The target is a SHOCT domain-containing protein.

Target sequence: MMDALLLELENDEGWEDMDDIGRFWNPQEGESIRGICKRIKEIHTKLGSLRVMTLQTLDGEYYVKGHRALERYFDRIQEGWGVWITYNGKAKSQKGAEYHSYTVKVKKLGHHKPMKLGVLSEEDFSDDKELKALIMLTRARRGEATRTNVLEELDNIYTEGRITESDYLRIKEKLEA

Starting binder: SSASDAELLFPFKRFARVSSILERVYGYDFNKGSFGDTKLSSEKKSKVIRLAKTMREDLLEAVA

This is the structural model for those sequences.
Amino acid sequence: MMDALLLELENDEGWEDMDDIGRFWNPQEGESIRGICKRIKEIHTKLGSLRVMTLQTLDGEYYVKGHRALERYFDRIQEGWGVWITYNGKAKSQKGAEYHSYTVKVKKLGHHKPMKLGVLSEEDFSDDKELKALIMLTRARRGEATRTNVLEELDNIYTEGRITESDYLRIKEKLEA
Amino acid sequence: SSASDAELLFPFKRFARVSSILERVYGYDFNKGSFGDTKLSSEKKSKVIRLAKTMREDLLEAVA
């Protein structure tokens, strides 16, 4: 299950790789991190409450502290979403005080039911990273789609010879019902 | 559009991507249900055939 969620991140829809070192994300100016929000937990310290977001990336888990500049976004980020944070460096307020500037973008990924593989397992294709990725790829609830888009994809699959005419007609009837 | 249409599109796109790999990388011929020129072992050929059948079932289940 978690491997399938990680493999959704290999889908090229609007994603770019992040680089960061260590468990806590400590960016230099211009650095970005992109991952799936696993959780946001509140930590209580002598200085007050601090929220920490755990991002699952292809390079491992990273912890992002909800500093003042980031804190306001944590209320609007849900578990399972893709999150892309860029550190823009220090900026100055109207009064000249320095503060840390961030850009935060999200991708509202849907919940996933794994593909029903029957007797197959991830081990059957463990030596082929791309295929394993696609087999384990979770359903993504994304964007806008129409029934026309679904029918176009079906037609393409059939035209390329990837399904039989019998299956094509059967599926087309279900989509048009 | 609706959420059900977006959810339906996913298994069709996955099928297209997986089937392309099976044809391009593994030499599987969907028209014949067999392999073209390939150096795959019998075991690997069996796994590819099972995956092709599973992908068909996934697509049929998505529209059931």
């Amino acid at each position: 299950m978690m491997d399938a969620l990680l493999l959704e991140l290999e889908n090229d829809e609007g994603w770019e790789d992040m680089d960061d070192i260590g468990r806590f994300w400590n960016p230099q100016e211009g650095e970005s991190i992109r991952g799936i929000c696993k959780r946001i937990k509140e930590i209580h310290t002598k200085l007050g409450s601090l929220r920490v977001m755990t991002l699952q990336t292809l390079d491992g888990e990273y912890y992002v502290k909800g500093h003042r500049a980031l804190e306001r976004y944590f209320d609007r980020i849900q578990e399972g979403w893709g999150v892309w944070i860029t550190y823009n460096g220090k900026a100055k307020s109207q009064k000249g005080a320095e503060y840390h500037s961030y850009t935060v973008k999200v991708k509202k990924l849907g919940h996933h039911k794994p593909m029903k593989l029957g007797v197959l397992s991830e081990e059957d294709f463990s030596d082929d990273k791309e295929l394993k990725a696609l087999i384990m790829l979770t359903r993504a609830r994304r964007g806008e789609a129409t029934r026309t888009n679904v029918l176009e994809e079906l037609d393409n699959i059939y035209t390329e010879g990837r399904i039989t005419e019998s299956d094509y007609l059967r599926i087309k009837e279900k989509l048009e019902a | 559009s609706s959420a059900s249409d977006a959810e339906l599109l996913f298994p069709f796109k996955r099928f297209a991507r997986v089937s392309s790999i099976l044809e391009r990388v593994y030499g599987y011929d969907f028209n014949k249900g067999s392999f073209g020129d390939t150096k795959l072992s019998s075991e690997k050929k069996s796994k590819v055939i099972r995956l092709a059948k599973t992908m068909r079932e996934d697509l049929l289940e998505a529209v059931a």

All structures here are computer models, and every binding outcome is predicted from them rather than measured.

## Trial 1

Would D5K+L9M make the binder better?

Prediction: Probably not; it looks worse. These first-helix mutations reverse a charge and replace a branched side chain with a flexible one. Neither design docks convincingly, so contacts cannot explain the decline. The starting binder remains the current lead.

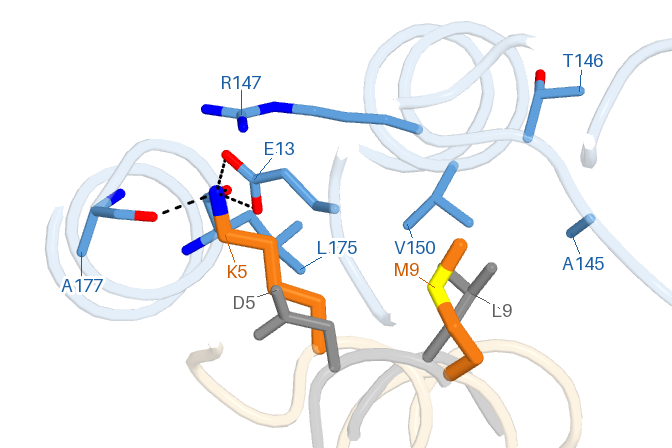
D5K+L9M near target Thr146, Arg147 and Val150, with old side chains gray, new ones orange and target residues blue. Only one of the repeated predictions is pictured each time, with dashes for its possible hydrogen bonds; the discussion ignores those that don't recur across predictions.

## Trial 2

Does binding rise after D58S?

Prediction: Yes, it rises sharply. The binder now settles into a defined pose, although Ser58, in its second helix, only grazes target Met115. Removing a negative charge may help, but so faint a contact does not explain the gain. This variant becomes the current lead.

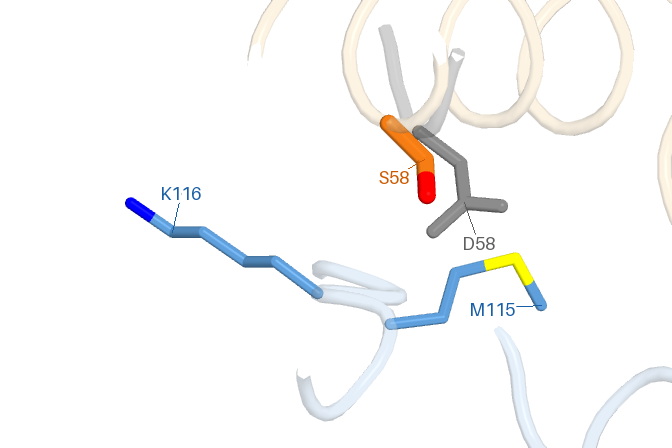
D58S beside target Met115 and Lys116.

## Trial 3

Would F15Y+S20E help or hurt the interaction with the target?

Prediction: Hurt, badly. Binder Phe15 packs against target Ile157, Arg162 and Ile163. Tyr15 keeps Ile157 and hydrogen-bonds to the Arg162 backbone, but loses Ile163. Glu20, like the serine it replaces, only brushes Arg162. The binder shifts, giving up contacts with target Leu131, Leu134 and Asp124, which may outweigh the new bond. Neither mutation is kept.

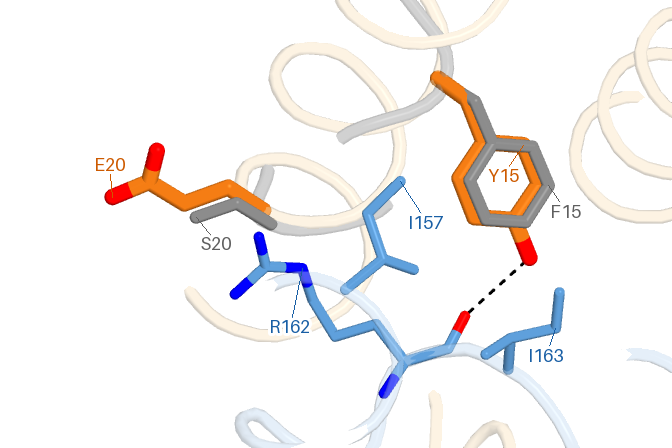
F15Y+S20E near target Ile157, Arg162 and Ile163.

## Trial 4

Is L9F+F10E+L60Q a downgrade from the current lead?

Prediction: Yes, a large downgrade. In the current lead, Leu9 rests on target Asn149, Val150 and Glu153, Phe10 on Thr138, and Leu60 on Arg170 and Ile171. The variant has no reliable pose and is dropped. Enlarging one hydrophobic side chain and making two others polar plausibly spoils this packing, but their effects cannot be separated.

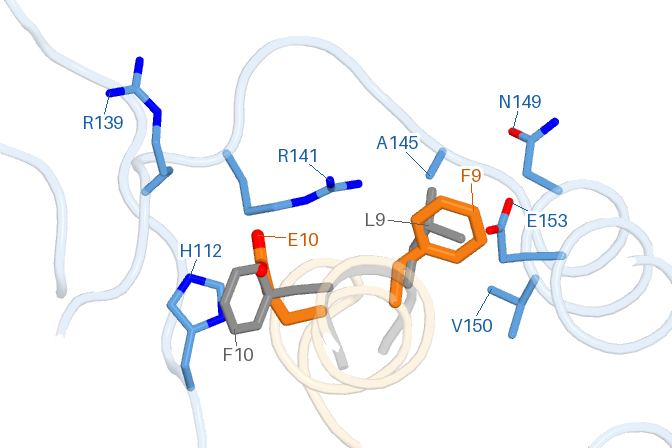
L9F+F10E near target Arg139, Asn149, Val150 and Glu153.

## Trial 5

Weaker or stronger: the binder with F15Y alone?

Prediction: Much weaker. The model no longer places the binder with any certainty, and the mutation is discarded. In this background, the added hydroxyl may be hard to accommodate where Phe15 meets target Ile157, Arg162 and Ile163.

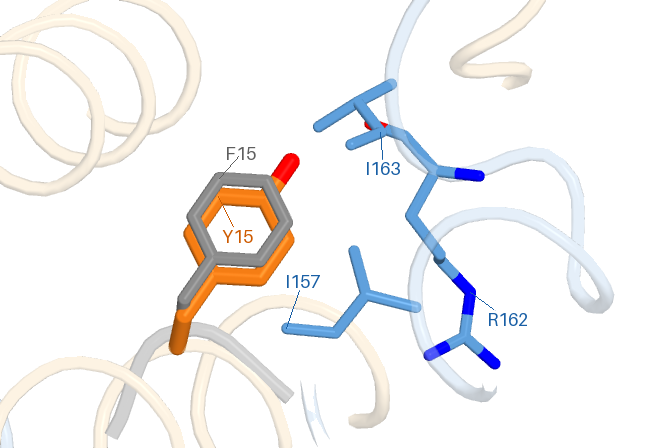
F15Y beside target Ile157, Arg162 and Ile163.

## Trial 6

Is the I21L+A64V variant the better binder here?

Prediction: No, far worse. Binder Ile21 lies against target Glu130 and Leu131, while terminal Ala64 has no lasting contact. The variant lacks a dependable pose and is set aside. Leucine's different branching may fit less well, though the contacts offer little reason for so large a loss.

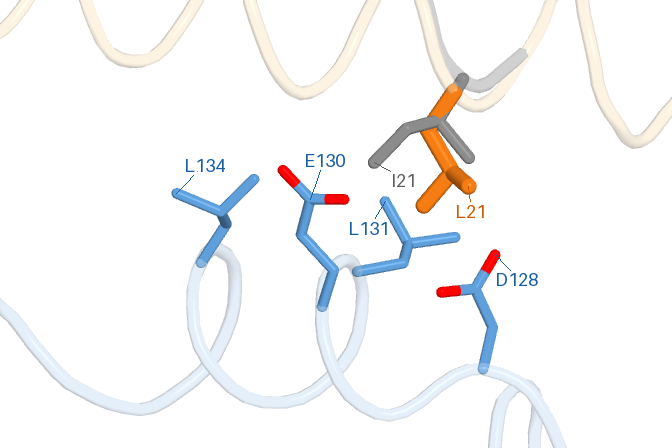
I21L near target Glu130, Leu131 and Leu134.

## Trial 7

Would F15Y+V18I+V25K make the binder better?

Prediction: Probably, yes. Binder Ile18 keeps valine's contacts with target Leu131 and Leu134 and also reaches Ile135. Lys25 forms a salt bridge with target Asp128, where Val25 had no stable partner. Tyr15 again trades Ile163 packing for a hydrogen bond to the Arg162 backbone. Since F15Y fares poorly alone, one or both companions appear to offset its cost or change its fit. All three join the current lead.

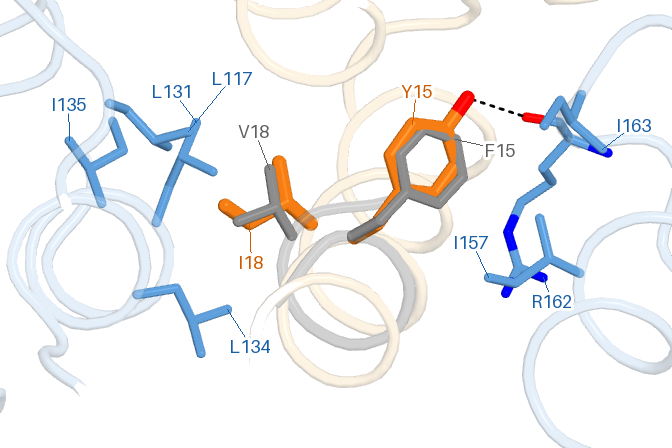
F15Y+V18I near target Leu131, Leu134, Ile135, Ile157 and Arg162.

## Trial 8

Does binding rise after A6L+S20E+T54I?

Prediction: No, it falls steeply. Binder Ala6 packs on target Glu144, whereas the bulkier Leu6 only skims His112 and Ala145. Glu20 meets Arg162 more fully than serine, and Ile54 adds Met115 to threonine's partners, Leu117 and Leu120. However, binder Arg50 loses its salt bridge to target Asp124. The added packing apparently fails to cover the losses, and the current lead stands.

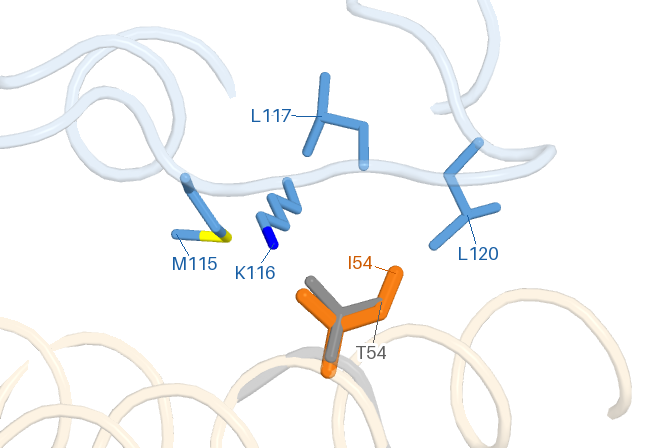
T54I beside target Met115, Leu117 and Leu120.

## Trial 9

Would P11V+T54K help or hurt the interaction?

Prediction: Help. Binder Val11 loses proline's light touch on target Met115, while Lys54 packs on Phe125 in place of threonine's Leu117 and Leu120. The binder repositions: its Phe10 moves from target Leu137, Thr138 and Arg139 to Lys132 and Ile135, and its Glu7 forms a salt bridge with Lys132.

Removing proline may regularize the first helix, and lysine's long hydrocarbon stem can lie against an aromatic ring. Neither mutation is tested alone, and both enter the current lead.

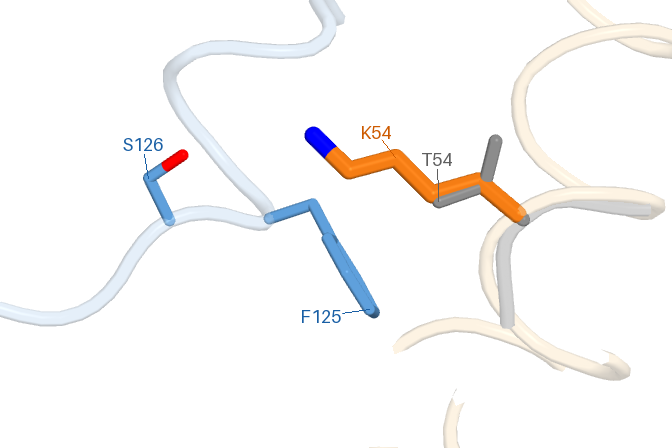
T54K beside target Phe125 and Ser126.

## Trial 10

Is D5Y+R14P+L22N a downgrade from the current lead?

Prediction: Yes, a severe one. Binder Asp5 holds target Arg147 through a salt bridge and a backbone hydrogen bond, while Arg14 packs on Phe125 and Leu22 on Leu120. The variant finds no convincing pose and is rejected. The lost charge pairing, a proline within the helix and a polar residue facing leucine could each contribute.

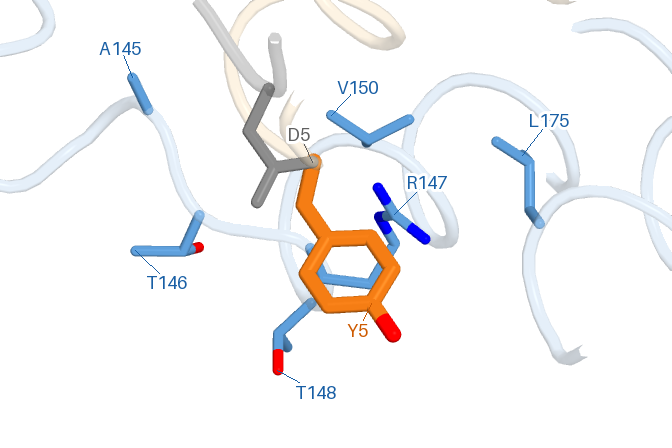
D5Y near target Thr146, Arg147 and Val150.

## Trial 11

Weaker or stronger: the binder with F10Y+M55L?

Prediction: Neither. Binder Tyr10 retains phenylalanine's packing on target Lys132, Ile135 and Met136 and adds a hydrogen bond to Asp127. Leu55, like methionine, rests on Phe125. Meanwhile, the second helix loses contacts with target Arg170 and Lys174, so gains and losses may cancel. The current lead is unchanged.

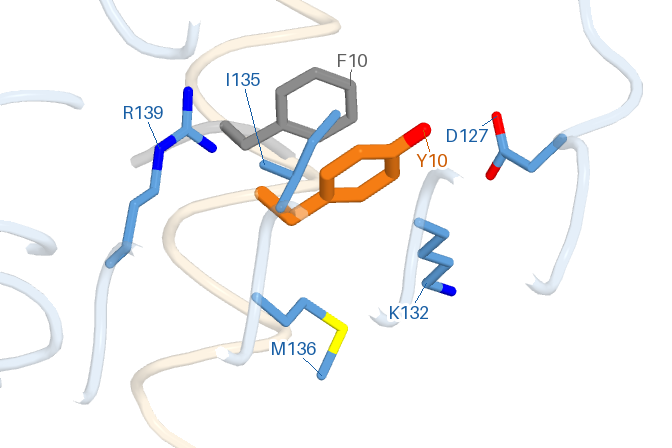
F10Y among target Asp127, Lys132, Ile135 and Met136.

## Trial 12

Is the K13W+A16H+S20N variant the better binder here?

Prediction: No, it is worse. Binder Lys13 packs on target Arg139 and pairs with Glu153, whereas Trp13 lies against Lys129. His16 keeps alanine's Ile157 contact and hydrogen-bonds to Glu153 and Glu160, and Asn20 turns serine's faint touch on Arg162 into a hydrogen bond. But the pose moves, and binder Glu7 and Phe10 both leave target Lys132. The new bonds seem a poor exchange for two salt bridges, and none of the mutations is retained.

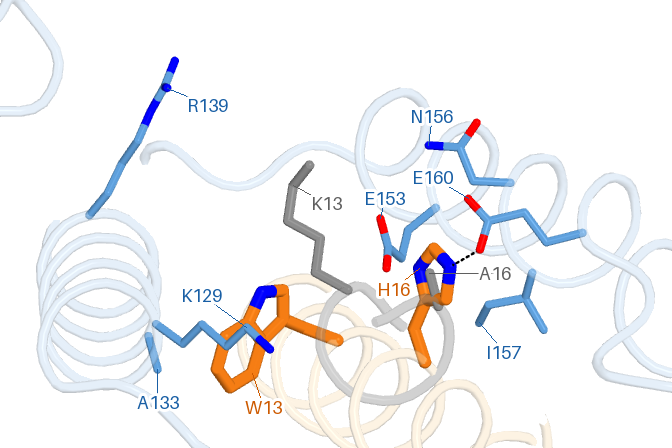
K13W+A16H near target Lys129, Arg139, Glu153, Ile157 and Glu160.

## Trial 13

Would L9M+Y15K make the binder better?

Prediction: Probably not; it looks much worse. Binder Leu9 sits against target Glu144, Asn149 and Val150, and Tyr15 against Ile157 and Arg162. No trustworthy pose emerges for the variant, which is dropped. Methionine may fit more loosely, and lysine removes a ring while bringing positive charge near Arg162.

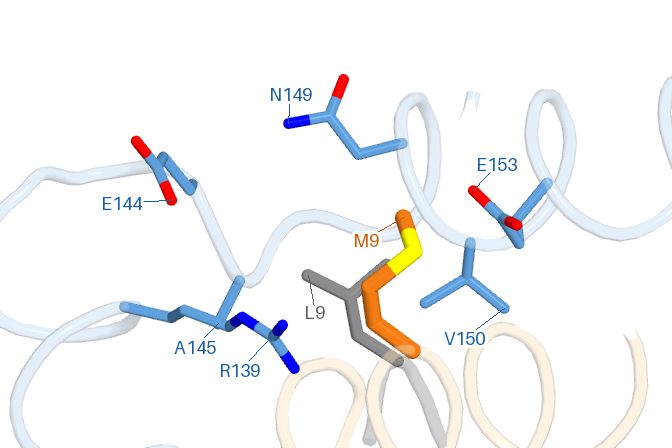
L9M near target Glu144, Asn149, Val150 and Glu153.

## Trial 14

Does binding rise after R14G?

Prediction: No, it drops sharply. Binder Arg14 packs on target Phe125, but Gly14 merely grazes Thr138. The binder shifts, losing the Glu7 salt bridge to target Lys132 and the Phe10 packing on Lys132 and Ile135. Arginine probably both covers Phe125 and supports the helix better than glycine, and it stays.

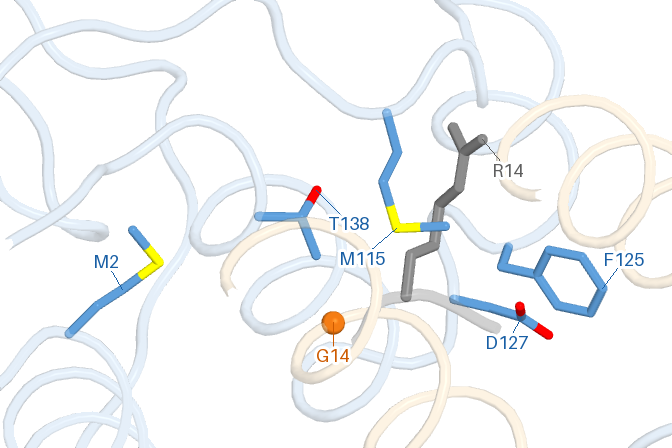
R14G with target Phe125, Asp127 and Thr138.

## Trial 15

Would L8Q+F10E+R14V help or hurt the interaction?

Prediction: Hurt, considerably. Binder Gln8 keeps leucine's contact with target Val150 and hydrogen-bonds to Arg147. In a shifted pose, however, Glu10 meets His112 and Pro114 instead of Lys132, Ile135 and Met136, while Val14 meets Pro114 and Met115 instead of Phe125. Losing two large packing side chains may dislodge the helix. The current lead is retained.

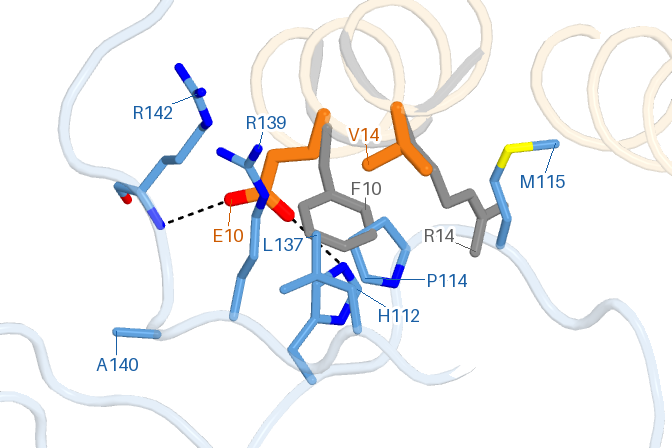
F10E+R14V near target His112, Pro114 and Met115.

## The resulting design

The best design overall comes from trial 9 and carries P11V+F15Y+V18I+V25K+T54K+D58S. It has a well-defined modeled interface and is predicted to bind far better than the starting binder.

Final binder: SSASDAELLFVFKRYARISSILERKYGYDFNKGSFGDTKLSSEKKSKVIRLAKKMRESLLEAVA

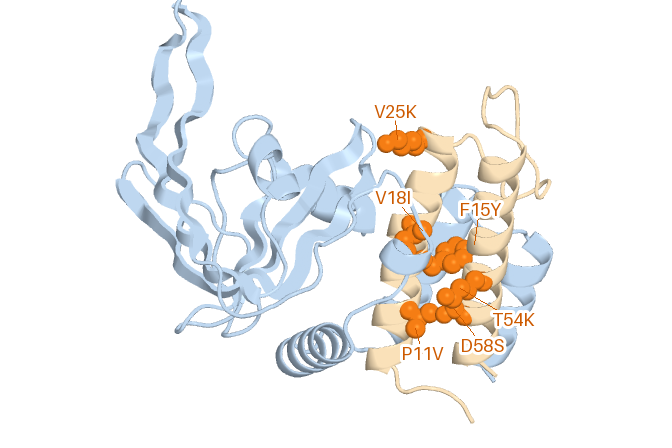
The whole final complex, with the target pale blue, the binder pale orange and side chains that differ from the start as orange spheres.

## What this target wants

The predictions favor a first helix rich in packing side chains: leucines at binder positions 8 and 9 and Phe12 against target Val150, an aromatic ring at 10 against Ile135 and Met136, and another at 15 against Ile157 and Arg162. Tyrosine at 15 appears to depend on its companion mutations.

Target Phe125 gathers long or hydrophobic side chains from binder Arg14, Ile18, Leu51, Lys54 and Met55. Binder Ile21, Leu22 and Tyr26 cover target Leu120, while Leu59, Leu60 and Val63 cover Ile171. Complementary charges complete the modeled interface: binder Asp5, Glu7, Lys13, Glu23 and Arg56 pair with target Arg147, Lys132, Glu153, Arg162 and Asp167, respectively.

The clearest single-mutation evidence favors serine over aspartate at binder position 58 and arginine over glycine at 14. With less certainty, since these changes come in groups, the predictions argue against replacing Leu9, putting glutamate at 10 or 20, or trading established packing and salt bridges for extra hydrogen bonds.